Mutations in an antibody Fv designed against FlbD

The target is the bacterial flagellar protein FlbD, or possibly one domain of it. The site is a surface of strands and adjoining loops that mixes hydrophobic and charged side chains. All structures here are computed, and the effect of each mutation is inferred from the predicted interface rather than measured.

Target sequence: MIKVTDFSNNEKYLNPDLIEKMELIPDTLLTLTSGRNIIVREGPSVIIERIVDFRKKCNEKISNPLSIPVEKRQEKEIIEKQ

Starting design: VH: QVQLQQSGPELVKPGASVKISCKASGYSSLLYIINWVKQRPGQGLEWIGRIIMISGSTNYSEKFKGKATLTADKSSSTAYMHLSSLTSVDSAVYFCARHSLDDDSPNDNPYWGQGTSVTVSS VL: DILLTQSPAILSVSPGERVSLSCRASQSVSEALHWYQQRTNGSPRPLIKYADELESGIPSRFSGSGSGTDFTLNINSVESEDIADYFCQQDYGDHSTFGAGTKLELK

The predicted pose of the binder on its target:
Amino acid sequence: MIKVTDFSNNEKYLNPDLIEKMELIPDTLLTLTSGRNIIVREGPSVIIERIVDFRKKCNEKISNPLSIPVEKRQEKEIIEKQ
Amino acid sequence: QVQLQQSGPELVKPGASVKISCKASGYSSLLYIINWVKQRPGQGLEWIGRIIMISGSTNYSEKFKGKATLTADKSSSTAYMHLSSLTSVDSAVYFCARHSLDDDSPNDNPYWGQGTSVTVSS
Amino acid sequence: DILLTQSPAILSVSPGERVSLSCRASQSVSEALHWYQQRTNGSPRPLIKYADELESGIPSRFSGSGSGTDFTLNINSVESEDIADYFCQQDYGDHSTFGAGTKLELK
Repeated sequence: MIKVTDFSNNEKYLNPDLIEKMELIPDTLLTLTSGRNIIVREGPSVIIERIVDFRKKCNEKISNPLSIPVEKRQEKEIIEKQ
Repeated sequence: QVQLQQSGPELVKPGASVKISCKASGYSSLLYIINWVKQRPGQGLEWIGRIIMISGSTNYSEKFKGKATLTADKSSSTAYMHLSSLTSVDSAVYFCARHSLDDDSPNDNPYWGQGTSVTVSS
Repeated sequence: DILLTQSPAILSVSPGERVSLSCRASQSVSEALHWYQQRTNGSPRPLIKYADELESGIPSRFSGSGSGTDFTLNINSVESEDIADYFCQQDYGDHSTFGAGTKLELK
């Protein structure tokens, strides 16, 4: 889950896997996989940073010396989703 | 009360152009889409295109590219549709419809204008 | 463009019957499918948004279901005021389309 802020300044937590597309109009419009839209105050770069940080935290449990580097896998996943 | 008010009926000759207005009242937000829809007598609804009021960004049905041009005046909360090179097949009722851009908004009720009749007579 | 196919084209029913109107999309529109009622000489009236969300002020005899490509509008017990044309609309993404409509008739 990542934190986002709506135009009423309410904080919400969004499953980043449900974001299909981000557009700047000039605010950030998130299009969800359902076809619904939400407008948030955070810029696209901030949202991307939060997605990266979330994915890094999710992979910390598997940072075992016997596994492939987490940073390499995480970077590859982010590129494919963009 | 929230309303979409469209400009009045148009009677024009073939080859002319018209500009239909759609004024939103009752809210000051520009976080909405105006869709434009054509309906010929006794026929269904055809989507022409949409405009995002706050950005002026547009998308058109392929059928209406070159026929329709959508614009917005943000200061008056008014959307416009310009129809060019009119022929008899352009004779129809044209609706505007408002849809909130933000589905989390408490003011997300859709509204339809009353329709604008365009008659192209030879 | 995403084609919406509505069936039947015309549906004749008796008052009090339950009816189901079909809308099928040529590709997935996820939940982005909306239903409208249009009476003779009227503007379209929003009924259902996002497949199953009843619009404010719409009687509870109306309901919607579906996701992806196959959608249904139900009228639990048809009343004479329900005589109208019914249209589905998809707005998945930045383009929209309408179905050709279903004409609902009594008898």

Numbering runs sequentially along each chain shown, not by an antibody scheme. In the starting model, the heavy-chain loops cover target F7, I25, P26, L29 and I39, with CDR-H3 lying along the target strand from R36 to I39. The light chain meets target E20 and T33 to R36. This design is the current lead at the outset.

Trial 1 tests heavy-chain S29N/S55N, and the prediction is that binding goes up. Heavy-chain position 29, in CDR-H1, makes no steady contact as either residue, and position 55, in CDR-H2, only grazes target I25 before and after. The contacts do not explain the gain. Both mutations enter the current lead.

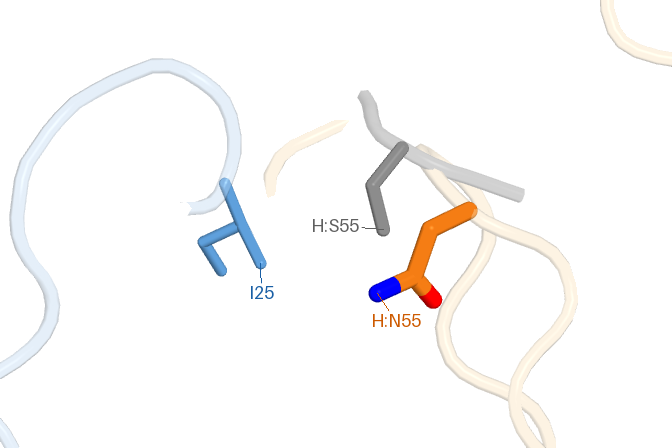
Heavy-chain S55N beside target I25, with the old side chain in gray, the new one in orange and target residues in blue. Each close-up shows one of several predicted models, with close polar atoms joined by dashes; the text goes by what most predictions agree on, which may be fewer bonds.

In trial 2, light-chain Y50L/Y92R leaves predicted binding on par with the current lead. Leucine in CDR-L2 rests against target R36, as tyrosine does. Arginine in CDR-L3 gives up packing on target G35 but keeps a hydrogen bond to the target T33 backbone and adds a salt bridge to target E20. Target R36 switches salt-bridge partner from light-chain E31 to heavy-chain D104. Gains and losses may cancel, and neither mutation is kept.

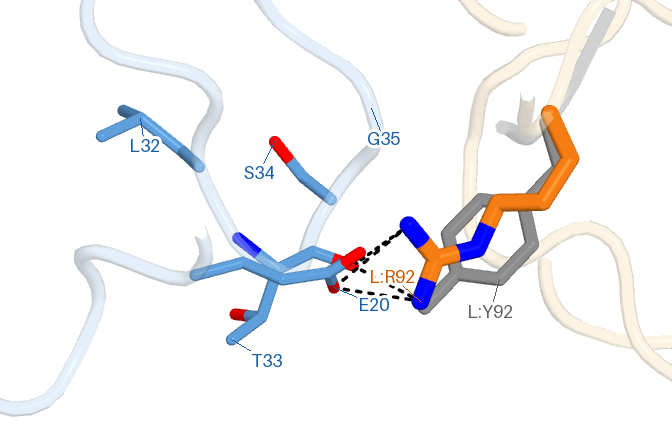
Light-chain Y92R with target E20 and L32 to G35.

Carrying heavy-chain L101G/D102N and light-chain Y50V, the modelled complex in trial 3 appears far less stable than the current lead. No reliable binding mode emerges. In the lead, heavy-chain L101 touches target L29, heavy-chain D102 hydrogen-bonds to the target I39 backbone, and light-chain Y50 lies against target R36. Glycine removes a hydrophobic side chain and may loosen CDR-H3, but any of the mutations could contribute.

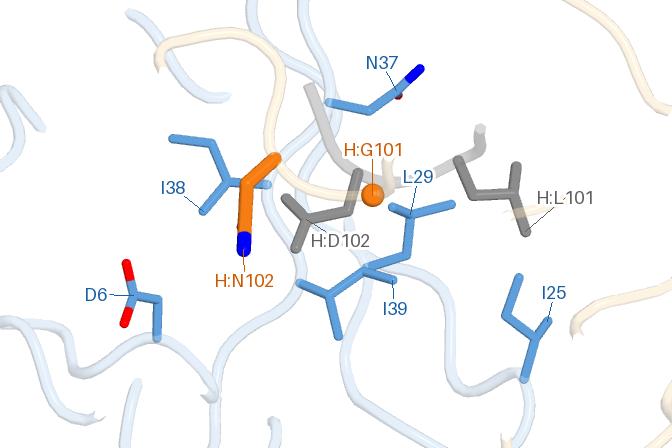
Heavy-chain L101G/D102N with target I25, L29 and N37 to I39.

For heavy-chain N29S/L31A/N55S, in trial 4, computed binding is down. Leucine at heavy-chain 31 sits against target F7 and I39, whereas alanine only just reaches I39. The restored heavy-chain S55 contacts target I25. Lost hydrophobic contact is a plausible cost, but the variant also undoes trial 1, which could account for the drop.

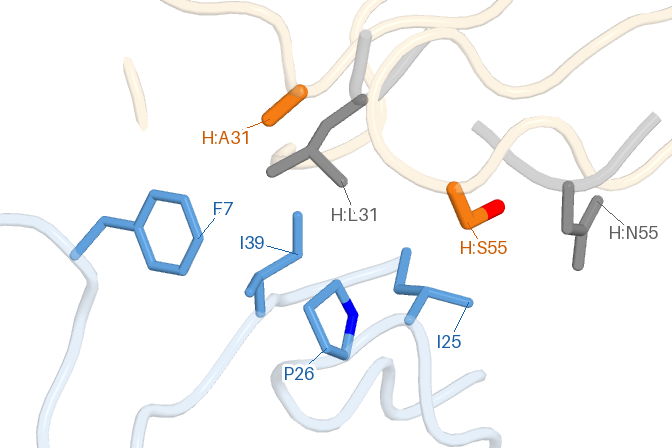
Heavy-chain L31A/N55S with target F7, I25, P26 and I39.

Trial 5 combines heavy-chain L101K with light-chain S30Y/E31T, giving a binder predicted to be far inferior to the current lead. The model cannot place it with confidence. Lysine puts a charge where leucine meets target L29. In CDR-L1, tyrosine replaces a small serine bonded to the target T33 backbone, and threonine cannot supply glutamate's salt bridge to target R36. Each is a possible cause.

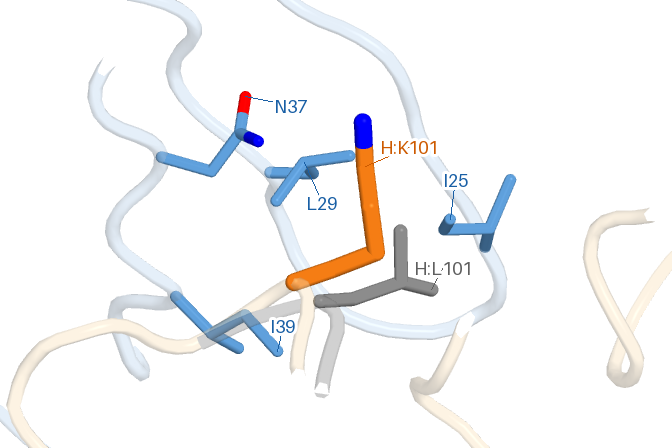
Heavy-chain L101K with target I25, L29, N37 and I39.

With heavy-chain L31Q/L101I and light-chain Y50R, the trial 6 complex is predicted to be much less stable. Glutamine trades contact with target F7 for a hydrogen bond to target D27, while isoleucine reaches target I25, L29 and I39. Arginine bonds to the target S34 backbone but brings positive charge close to target R36. Repulsion and the lost aromatic contact may outweigh the new interactions.

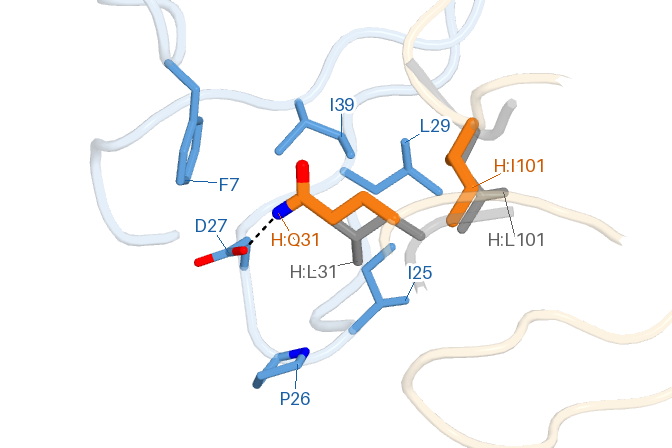
Heavy-chain L31Q/L101I with target F7, I25 to D27, L29 and I39.

In trial 7, the call for heavy-chain L101H/D103N is that predicted binding falls sharply. No dependable complex is obtained. In the lead, heavy-chain D103 lies against target R36 and bonds to the target N37 backbone through both its own backbone and its side chain. Neutralizing it while putting a polar ring next to target L29 probably unsettles CDR-H3.

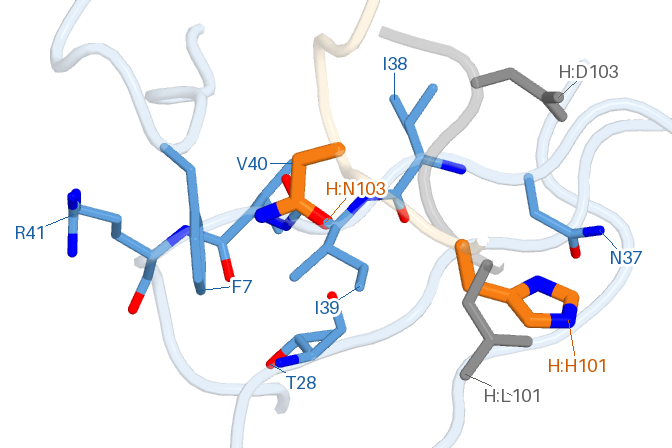
Heavy-chain L101H/D103N laid onto the earlier design's pose, with target F7 and N37 to R41.

Heavy-chain L31M/D104I with light-chain V29L, in trial 8, yields a binder expected to be inferior to the current lead. Methionine retains target F7 and I39 and adds I25, and light-chain position 29 still only brushes target S34. Isoleucine in CDR-H3 touches target D6, K12 and I38 but cannot form aspartate's salt bridge to K12. That loss is the likeliest explanation, though it is not isolated.

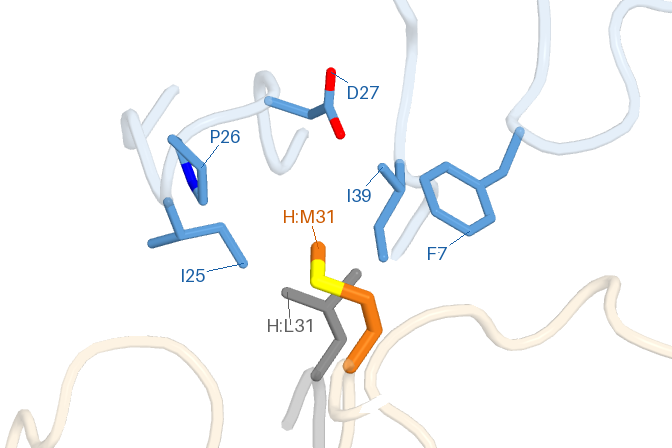
Heavy-chain L31M with target F7, I25 to D27 and I39.

Trial 9 pairs heavy-chain N55P with light-chain S30Y, and the computed complex appears far less stable. Its orientation is left uncertain. Proline may distort CDR-H2 near target I25, and tyrosine may be too bulky where serine fits against target T33 and S34. Light-chain S30Y also features in trial 5, but never alone.

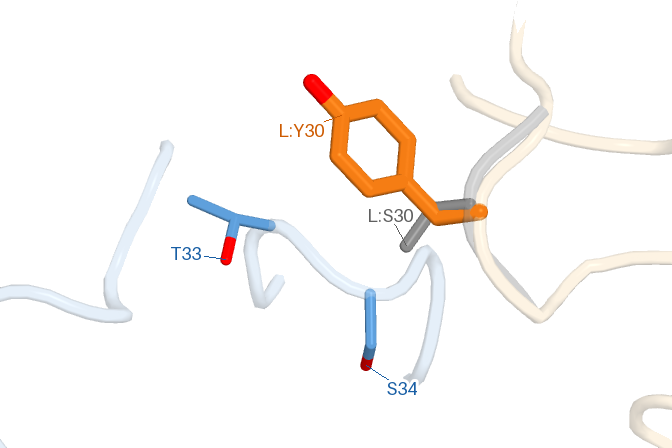
Light-chain S30Y with target T33 and S34.

For heavy-chain D102S with light-chain Y50L, in trial 10, modelled binding is down. Serine still touches target I39 but loses the hydrogen bond to its backbone. Leucine scarcely reaches target R36, and the salt bridge from light-chain E31 to R36 disappears. Since light-chain Y50L is tolerated in the trial 2 combination, suspicion leans toward the serine.

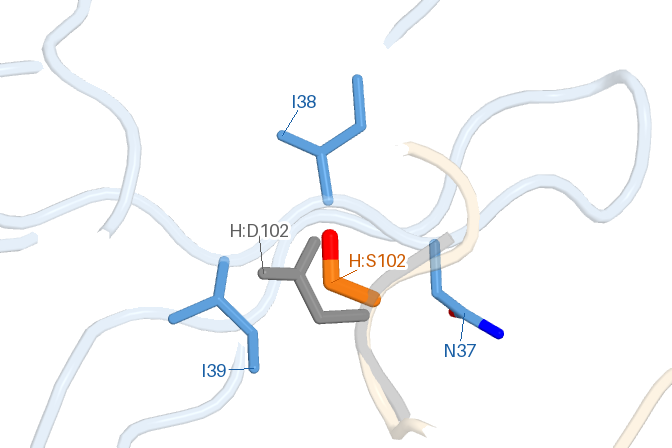
Heavy-chain D102S with target N37, I38 and I39.

In trial 11, heavy-chain I54R/S57K/N109R makes the binder superior to the current lead in predicted binding. Arginine at heavy-chain 54 preserves isoleucine's packing on target I25 and P26 and adds a salt bridge to target D27, as its long aliphatic stem and charged tip allow. Heavy-chain K57 comes just within reach of target E23, while heavy-chain position 109 remains without steady contact. Matching CDR-H2 to these acidic residues probably helps. All three mutations are carried forward.

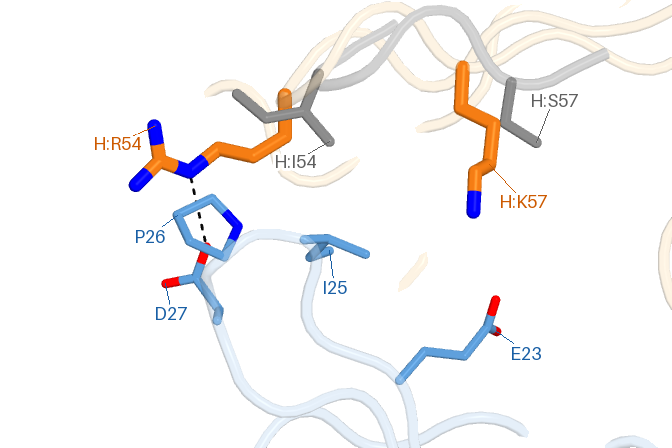
Heavy-chain I54R/S57K with target E23, I25, P26 and D27.

Carrying heavy-chain D102M and light-chain D91T/Y92K, the trial 12 model appears more stable than the current lead. Methionine gives up the hydrogen bond to the target I39 backbone but packs against both target F7 and I39. Lysine turns tyrosine's hydrogen bond with target E20 into a salt bridge, and threonine lightly contacts target G35, where aspartate has no steady partner. Better hydrophobic coverage and charge pairing plausibly share the gain. This variant becomes the current lead.

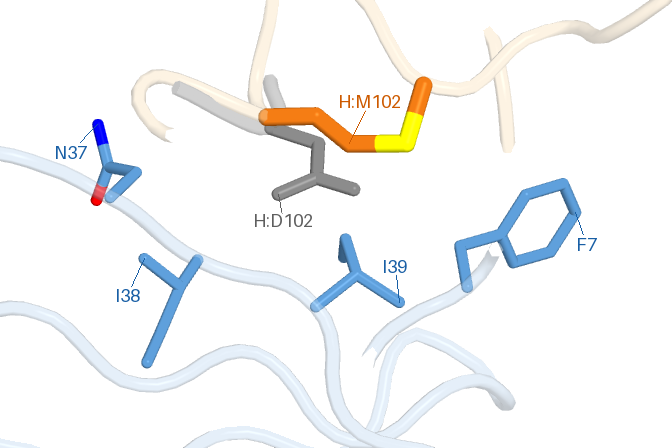
Heavy-chain D102M with target F7 and N37 to I39.

Trial 13 introduces heavy-chain L31I/N55Y, and predicted binding is far down. Isoleucine keeps target F7 and I39 but loses D27. Tyrosine, in place of an asparagine resting on target I25, spreads over target I25 to D27 and I39 and hydrogen-bonds to D27. The binder shifts, however, and heavy-chain R54 leaves target I25 and P26. The ring may gain its contacts by displacing a useful neighbor.

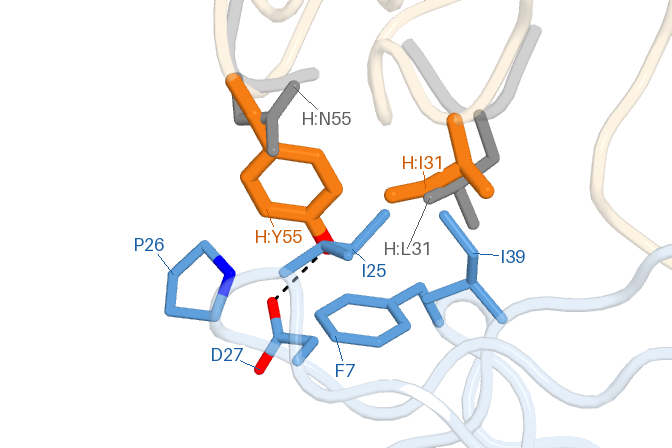
Heavy-chain L31I/N55Y with target F7, I25 to D27 and I39, the old binder laid onto the new pose.

With heavy-chain I52W/D104H and light-chain S30H, the trial 14 binder is expected to bind far less well than the current lead. Tryptophan reaches target L29, where isoleucine only skims target I25, but heavy-chain L101 loses L29 and heavy-chain M102 loses target I39. Histidine in CDR-H3 forfeits the salt bridge to target K12 and the packing on I38, and histidine in CDR-L1 makes only glancing contact with target T33 and S34. Crowding and the lost charge pair may both matter.

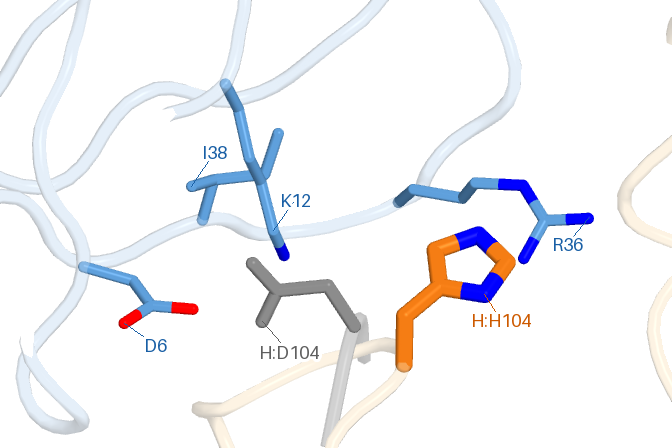
Heavy-chain D104H with target D6, K12, R36 and I38.

In trial 15, heavy-chain D103Y with light-chain V29P/D94P gives a predicted complex that appears much less stable. The model settles on no clear arrangement. Tyrosine replaces the aspartate bonded to the target N37 backbone, and light-chain D94P removes a salt bridge that the lead makes with target K21. The prolines could also reshape CDR-L1 and CDR-L3, so the cause is unresolved.

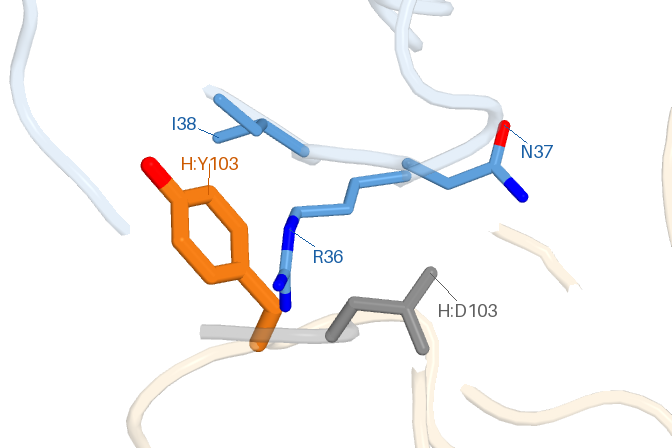
Heavy-chain D103Y with target R36, N37 and I38.

For heavy-chain N55R/D104S with light-chain E31Q, in trial 16, computed binding drops steeply. Arginine stays on target I25 and adds a hydrogen bond to the target L24 backbone. Serine loses steady contact with the target, including the K12 salt bridge, and glutamine loses the bridge to target R36. Removing both acids from this basic patch probably dominates, even though heavy-chain D104 also sits near the like-charged target D6.

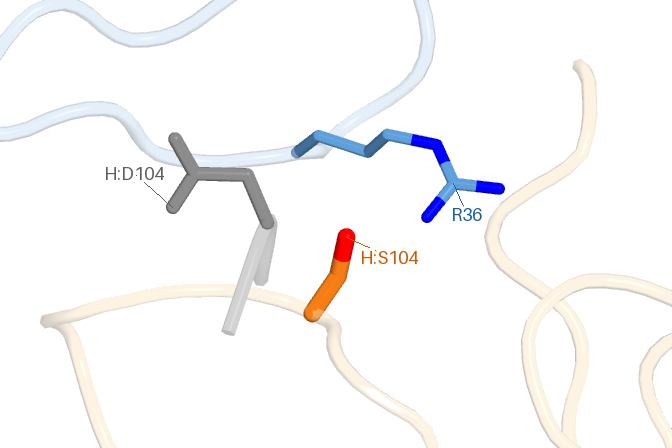
Heavy-chain D104S with target R36, the old binder laid onto the new pose.

Trial 17 tests heavy-chain R54Y/M102N with light-chain K92Y, and the binder is predicted to be far inferior to the current lead. Heavy-chain Y54 retains target I25 and P26 but lacks the salt bridge to D27. Asparagine regains the hydrogen bond to the target I39 backbone while losing target F7, and light-chain Y92 offers target E20 a hydrogen bond instead of a salt bridge. This supports the reading of trials 11 and 12 without separating the positions.

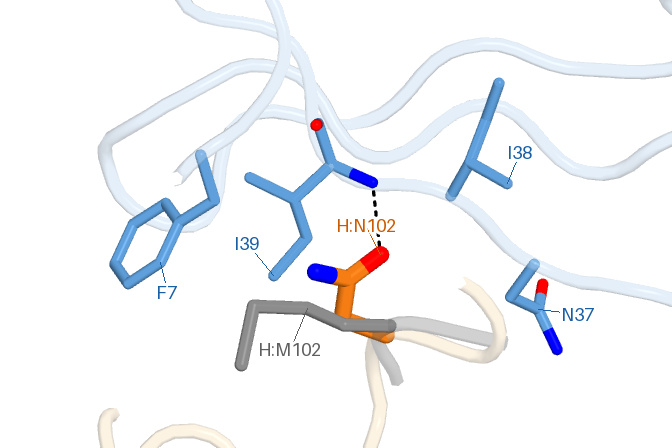
Heavy-chain M102N with target F7 and N37 to I39.

The best design overall is that of trial 12, carrying heavy-chain S29N/I54R/S55N/S57K/D102M/N109R and light-chain D91T/Y92K. It is predicted to bind far better than the start, with a confidently modelled interface in which heavy-chain K57 also forms a salt bridge with target E23.

Final design: VH: QVQLQQSGPELVKPGASVKISCKASGYSNLLYIINWVKQRPGQGLEWIGRIIMRNGKTNYSEKFKGKATLTADKSSSTAYMHLSSLTSVDSAVYFCARHSLMDDSPNDRPYWGQGTSVTVSS VL: DILLTQSPAILSVSPGERVSLSCRASQSVSEALHWYQQRTNGSPRPLIKYADELESGIPSRFSGSGSGTDFTLNINSVESEDIADYFCQQTKGDHSTFGAGTKLELK

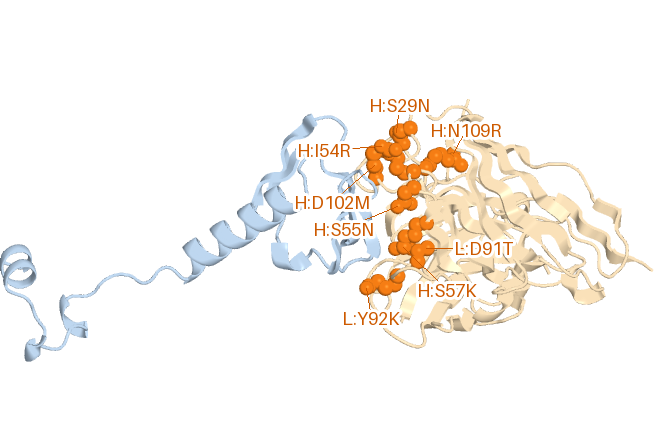
The whole final complex, with the target in pale blue, the binder in pale orange and side chains that differ from the start as orange spheres.

Because every trial combines mutations, preferences at single positions remain inferences. The predictions favor a hydrophobic center, with heavy-chain L31, L101 and M102 covering target F7, L29 and I39, and heavy-chain D103 holding the target N37 backbone. Around it they favor complementary charges. Acids at heavy-chain 104 and light-chain 31, 53 and 94 meet target K12, R36 and K21, while long basic side chains at heavy-chain 54 and 57 and light-chain 92 meet target D27, E23 and E20. Compact residues suit light-chain 30 and heavy-chain 55. The predictions disfavor variants that remove those charge pairs, place a positive charge beside target R36, put glycine or polar residues at heavy-chain 101, or introduce prolines into the contact loops or rings at heavy-chain 52, 55 and 103 or light-chain 30.